The binder covers a mostly helical surface of the L-fucose operon activator from Gammaproteobacteria. One helix presents an aspartate and an asparagine beside hydrophobic side chains, with a second helix, a strand and nearby loops completing the site. The binder is an antibody Fv, and its heavy and light chains are each numbered sequentially. Every structure and binding outcome here is computed rather than measured.

Target: MKAARQQVIVDLLINHKSLTTEALATRLNVSKETIRRDLSELQTQGKVLRNHGRAKYIHRENQDSGDPFHIRLKSHYGA

Starting design: VH: QVQLVQSGAEVRKPGASVKVSCKASGDISNSGAVSWVRQAPGQGLEWMGGIYVAFDLPNYAQAFQGRVTITANESTSTAYMELSSLRSEDTAIYYCARYDYKIRAAAYWGAGTLVTVSS VL: DIQMTQSPSTLSASIGDRVTITCRASEGINDFLAWYQQKPGKAPKLLIYKASNLESGAPSRFSGSGSGTDFTLTISSLQPDDFATYYCQQWGAEPETFGGGTKLEIK

A model of the two together, with the target as the first chain:
């Protein structure tokens, strides 16, 4: 369930460019805290960027995931 | 490995509805979604919509919004597509396909269901 | 909606030829593009996912390339089994639109 939920979160962010934590929680019928935890894990994996209660997908040119340090700095915070 | 078995051919009159089923040989909710794609005679492929089964979360192409309903029953590994207010232009083969979000593509396809709309 | 322009619509070629088929997206879709093969009376079959990854069981003579808006499917040496219609499909935005198809015919 958790792994499948996180993959659907990534799909939704690709398809809709960005979504709020609230929108994700509503669509997936889970608590905002569950979504925040999922987004934190996805951000640690370099898959999403979080900003002001929104999340967006980070596209990587090379999806070589053998080195976690390779992918950790591809995103930026914005205002 | 994954087999998708669709219900049989249907004939309908204009204004009626049709409901097509798609039964998967494995767990339909795991690792993806079911998509519905149609193909009119001699024409290309047209995406209609899909459903993330584990979350009962459908989405629809704008062209079908209001006429299509996509549902699933996780316990029977079966997805459904219902198209209402049928027109002769809806005559087509309707495919279900299993979308795999790891590869972002429709990896497995049903054999198709012919729906004929004629007066 | 993202429009996928696929060309050519029909291609005549001989066994052994190298053929290329293109898709162009109206907006950037990163590498979220799939290629399918369809034979008459059969469902489409996935060949390439994420622009360049060959699906398990697909012949190695098929390859895909491109990112952003311009994508190419290549068959390095055409075989009798390859005469079919080919479709691209984008997975970068809803709705997941298809290209118009390319019918590959024997010359």

The first round combines heavy A33→K, heavy Y101→H and light A93→G. Heavy A33 has no steady contact, heavy Y101 rests against target Q7 and hydrogen-bonds to it, and light A93 grazes target N15 and K17. Carrying these mutations, the binder is predicted to bind better than the starting design, and all three are kept. Heavy H101 stays against Q7 but hydrogen-bonds to target D11, while heavy K33 makes no steady contact and light G93 only brushes N15. The new bond may help, although no single mutation can be credited.

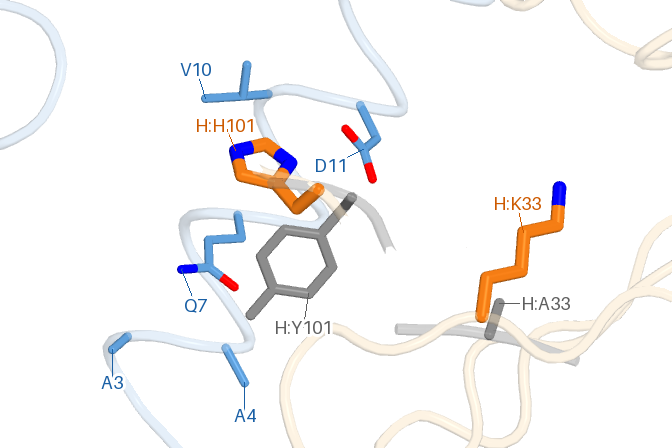
Heavy Y101→H and A33→K near target Q7 and D11, with old side chains in gray, new ones in orange and target residues in blue. Each close-up shows one of several predicted models, with close polar atoms joined by dashes; the text counts only contacts that most of the models share.

Next come heavy Y52→R, heavy F55→L and light K50→T. Heavy Y52 lies against target V8 and hydrogen-bonds to D11, heavy F55 covers target M1, A4, R5, V8 and L28, and light K50 skims target Q63. Compared with the best design so far, the set produces much looser predicted binding and is dropped. The variant cannot be placed reliably. Losing two aromatic rings around V8 is a plausible cause.

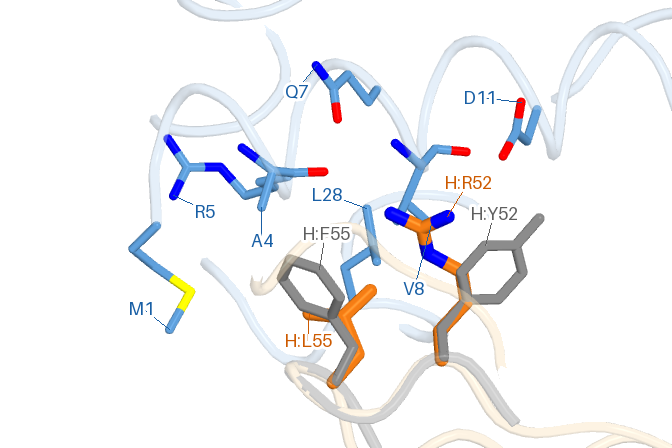
Heavy F55→L and Y52→R beside target A4, V8, D11 and L28.

Light G93→S alters a residue that only brushes target N15. Swapped into the best design so far, it leaves predicted binding about the same, and glycine stays. The pose shifts, yet serine also just brushes N15, apparently adding nothing useful.

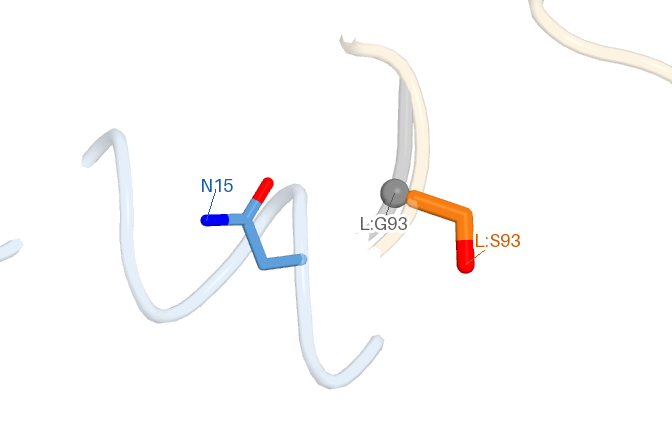
Light G93→S beside target N15.

Heavy Y52→F removes just the hydroxyl from the tyrosine that touches target V8 and hydrogen-bonds to D11. We would expect this variant to bind far more weakly than the best design so far, so tyrosine stays. No reliable pose emerges. Phenylalanine retains the ring but cannot donate a hydrogen bond, which suggests that the bond to the D11 carboxylate is central to the interface.

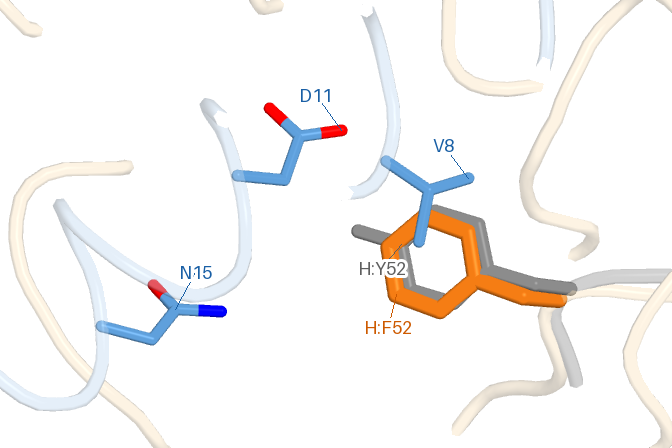
Heavy Y52→F with target V8, D11 and N15.

Heavy S31→Y enlarges a residue lying against target A4 and Q7. The modelled interface binds about as well as that of the best design so far, and serine is retained. Tyrosine touches the same two residues, so there seems to be room for a ring but little to gain from one.

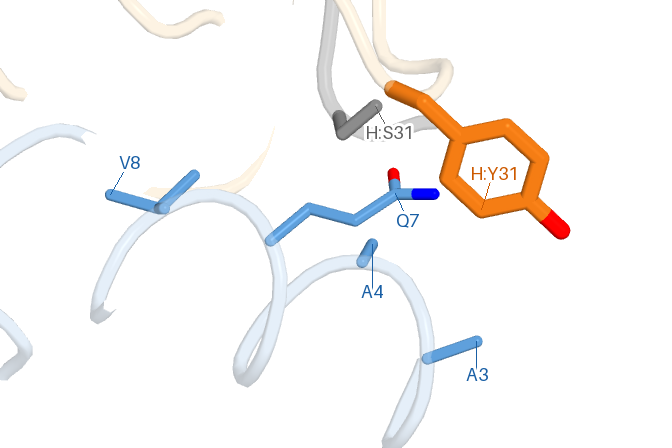
Heavy S31→Y next to target A4 and Q7.

The following round joins heavy L57→E, heavy Y99→R and light F32→L. Heavy L57 contacts target L12 and R27, heavy Y99 touches and hydrogen-bonds to D11, and light F32 lies against target I14, Y57 and H59. What the trio does to predicted binding, relative to the best design so far, is reduce it sharply, and it is discarded. The pose is uncertain. Glutamate near R27 and arginine near D11 look complementary, but a charge must pay for shedding water, and these two replace established contacts. The smaller light-chain residue could equally be responsible.

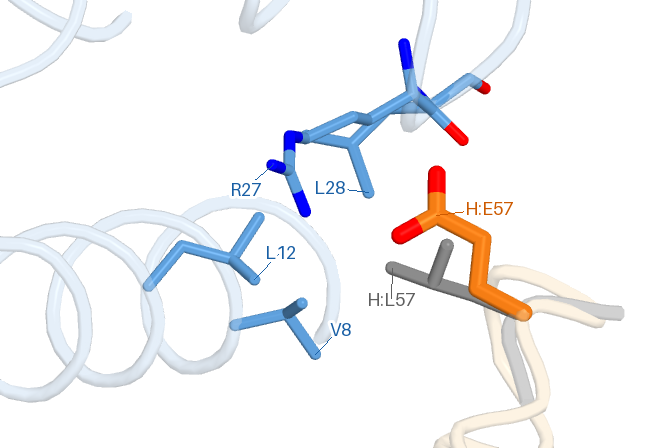
Heavy L57→E near target L12 and R27.

Heavy Y52→H and heavy F55→Y change the ring that bonds to target D11 and the ring that covers A4, R5, V8 and L28. Carrying both, the binder is predicted to be severely impaired relative to the best design so far, and neither is kept. It finds no dependable pose. Histidine may be too short to reproduce the bond to D11, and the added hydroxyl at heavy position 55 may suit that largely nonpolar patch poorly.

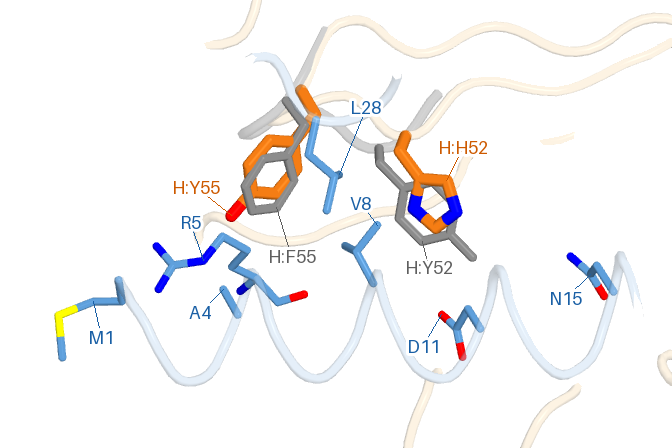
Heavy F55→Y and Y52→H with target V8, D11 and L28.

Heavy R104→S shortens a side chain that forms a salt bridge with target D11, lies along I14 and hydrogen-bonds to N15. Against the best design so far, it produces looser predicted binding, and arginine remains. The variant's placement is uncertain, but serine presumably lacks both the reach and the charge to serve these three neighbors.

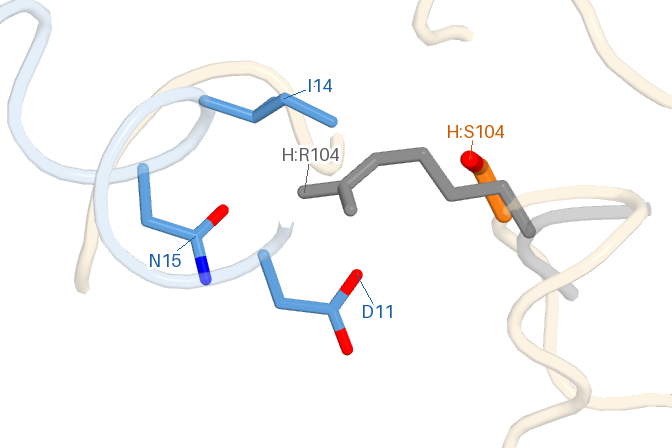
Heavy R104→S with target D11, I14 and N15.

Light W91→L replaces a tryptophan that only grazes target I14 and N15. Swapped into the best design so far, it boosts predicted binding and is carried forward. Leucine grazes the same residues, so the contacts do not explain the gain. A smaller side chain might let the surrounding loops settle more comfortably.

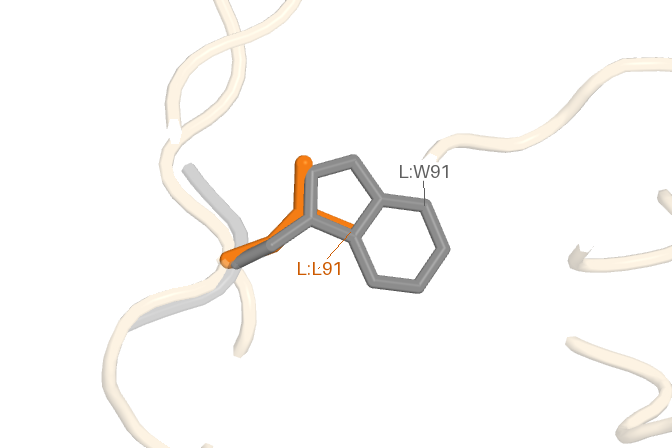
Light W91→L, with no target residue close enough to be drawn.

Heavy F55→L now appears alone, replacing the ring on target A4, R5, V8 and L28. We would expect weaker binding than that of the best design so far, and phenylalanine stays. Leucine reaches only R5 and V8. Heavy L57 also loses target L12 and R27, and heavy H101 moves its hydrogen bond from D11 to Q7. The broad ring seems both to span the two helices and to keep its neighbors seated.

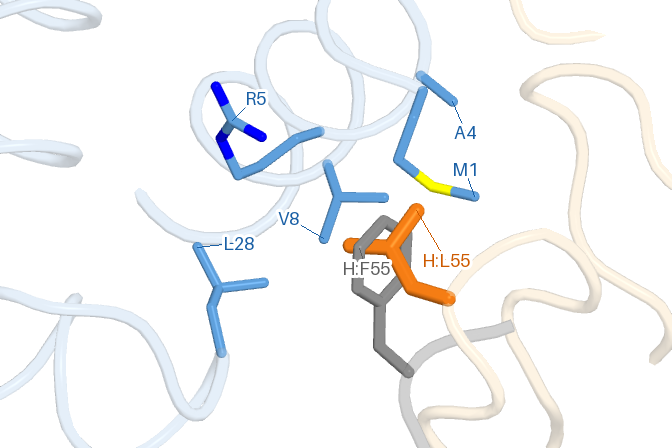
Heavy F55→L among target A4, R5, V8 and L28.

Another round brings together heavy F55→I, heavy H101→Y and light F32→I. Heavy F55 covers the patch around target V8, heavy H101 touches Q7 and bonds to D11, and light F32 meets I14, Y57 and H59. The interface is predicted to bind far worse than that of the best design so far, and the set is rejected. No trustworthy pose results. Tyrosine at heavy position 101 was accommodated in the starting design, so suspicion falls more on the isoleucines, which lack phenylalanine's flat face.

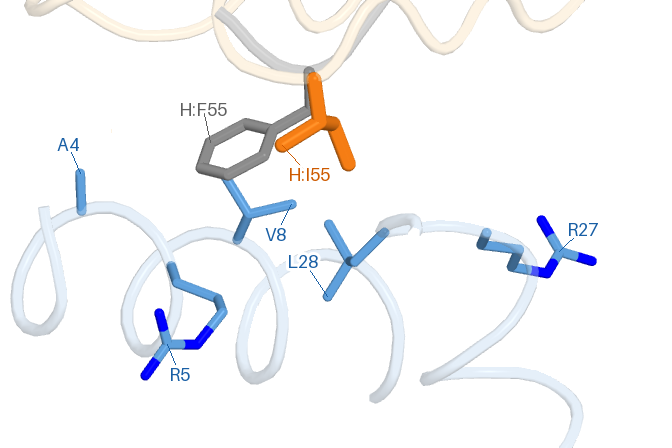
Heavy F55→I near target V8 and L28.

Heavy S31→T is paired with light F32→L. The serine now hydrogen-bonds to target Q7 as well as touching A4, while the phenylalanine contacts I14, Y57 and H59. The pair's predicted effect is to reduce binding greatly from the best design so far, and both are dropped. Threonine only skims A4, and leucine retains just I14, with light D31 now resting against H59. Since heavy position 31 tolerated tyrosine, the lost ring is the likelier cause, though threonine's branching may also matter.

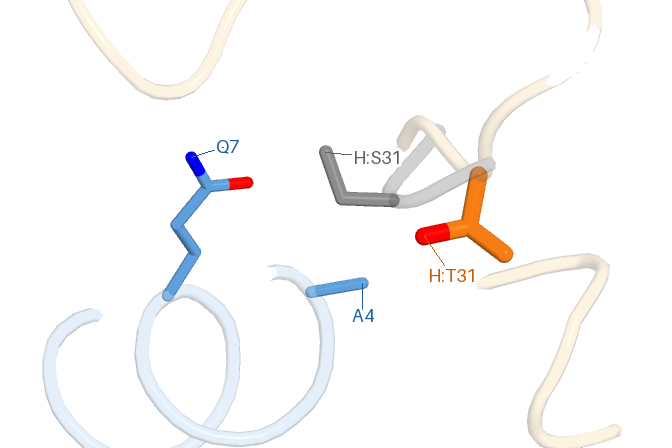
Heavy S31→T beside target A4 and Q7.

Heavy S31→G, heavy A54→L and light E96→Y follow. The serine touches target A4 and bonds to Q7, the alanine has no steady contact, and the glutamate grazes N15. Carrying all three, the binder improves on the best design so far in predicted binding, and they are adopted. Heavy G31 merely brushes target V8, heavy L54 reaches M1, and light Y96 lies against N15 and hydrogen-bonds to it. Tyrosine's pairing with that amide is an attractive explanation, but it is not tested alone. The serine's bond to Q7 appears dispensable here.

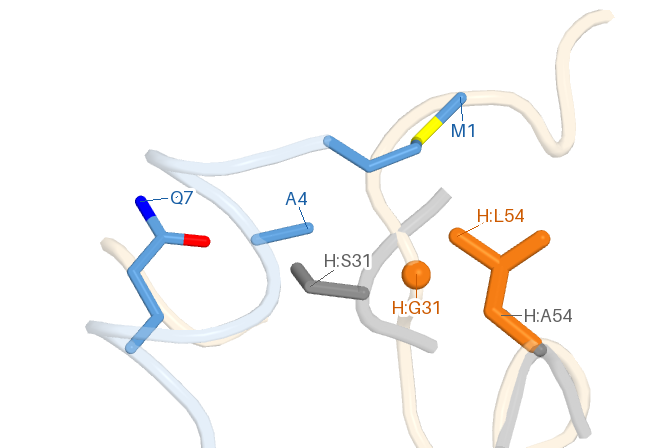
Heavy S31→G and A54→L near target M1, A4 and Q7.

Heavy V34→I and light P95→S alter two residues with no steady target contact. Compared with the best design so far, they produce tighter predicted binding, and both are kept. Neither new residue makes steady contact, but light E94 gives up its hydrogen bond to target N15 to touch and bond to H16. Removing the adjacent proline may free the loop to make that move, though the isoleucine could contribute from within the heavy chain.

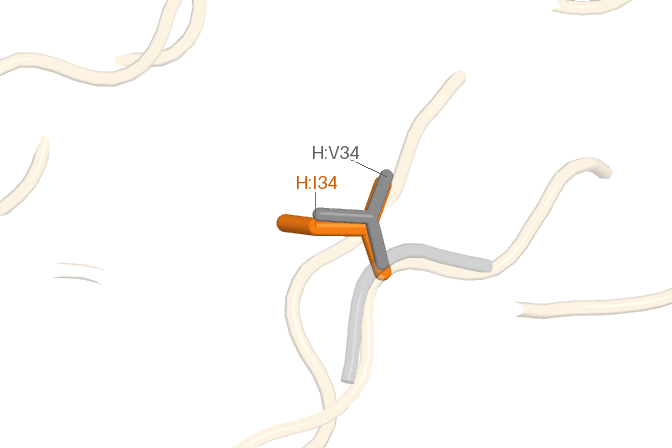
Heavy V34→I, with no target residue close enough to be drawn.

Heavy L54→T, light G28→L and light G93→E change residues that at this point only graze target A4, K17 and N15, respectively. Swapped into the best design so far, they strongly impair predicted binding and are set aside. Heavy T54 touches target M1, light L28 skims K17, and light E93 forms a salt bridge with K17. Meanwhile light E94 leaves H16 and returns to N15. An exposed salt bridge may not repay that rearrangement, or either glycine may permit a backbone shape that the new residue resists.

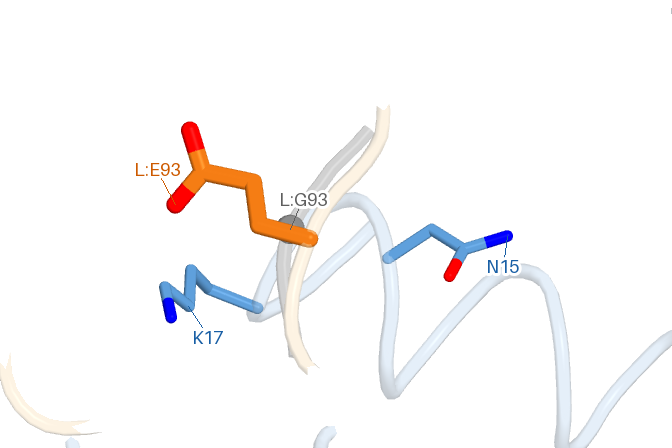
Light G93→E with target N15 and K17.

The best design overall carries heavy S31→G, A33→K, V34→I, A54→L and Y101→H, with light W91→L, A93→G, P95→S and E96→Y. It is predicted to bind far better than the starting design, through a confidently modelled interface.

Final design: VH: QVQLVQSGAEVRKPGASVKVSCKASGDISNGGKISWVRQAPGQGLEWMGGIYVLFDLPNYAQAFQGRVTITANESTSTAYMELSSLRSEDTAIYYCARYDHKIRAAAYWGAGTLVTVSS VL: DIQMTQSPSTLSASIGDRVTITCRASEGINDFLAWYQQKPGKAPKLLIYKASNLESGAPSRFSGSGSGTDFTLTISSLQPDDFATYYCQQLGGESYTFGGGTKLEIK

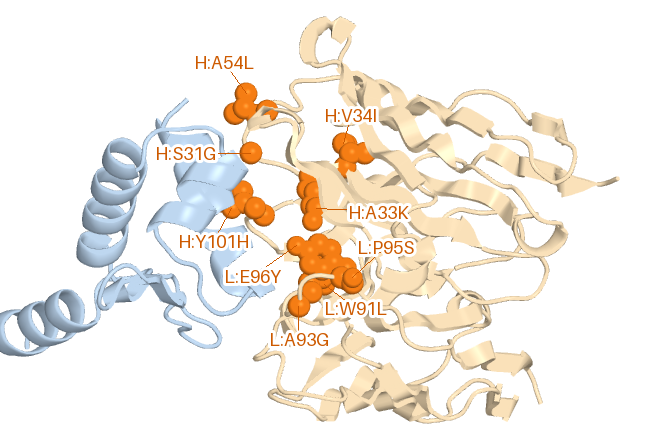
The whole final complex, with the target in pale blue, the binder in pale orange and side chains that differ from the start as orange spheres.

For this target, the predictions favor a polar center flanked by aromatic rings. Target D11 is best served by a tyrosine hydroxyl at heavy position 52 and a long, positive side chain at heavy 104, with heavy H101 resting alongside. Phenylalanine at heavy 55 suits the patch around target V8 and L28, next to heavy L57 on L12 and R27. Phenylalanine also appears preferable at light 32, against target I14, Y57 and H59, although it was never changed alone.

At the edge, the favored design places light Y96 on target N15 and light E94 on H16, with leucine rather than tryptophan at light 91. Gains come in rounds that change peripheral residues while leaving the main anchors intact. The predictions argue against removing the hydroxyl of heavy Y52, shortening heavy R104, trading the flanking rings for aliphatic side chains, or assuming that a nearby opposite charge is reason enough to add one.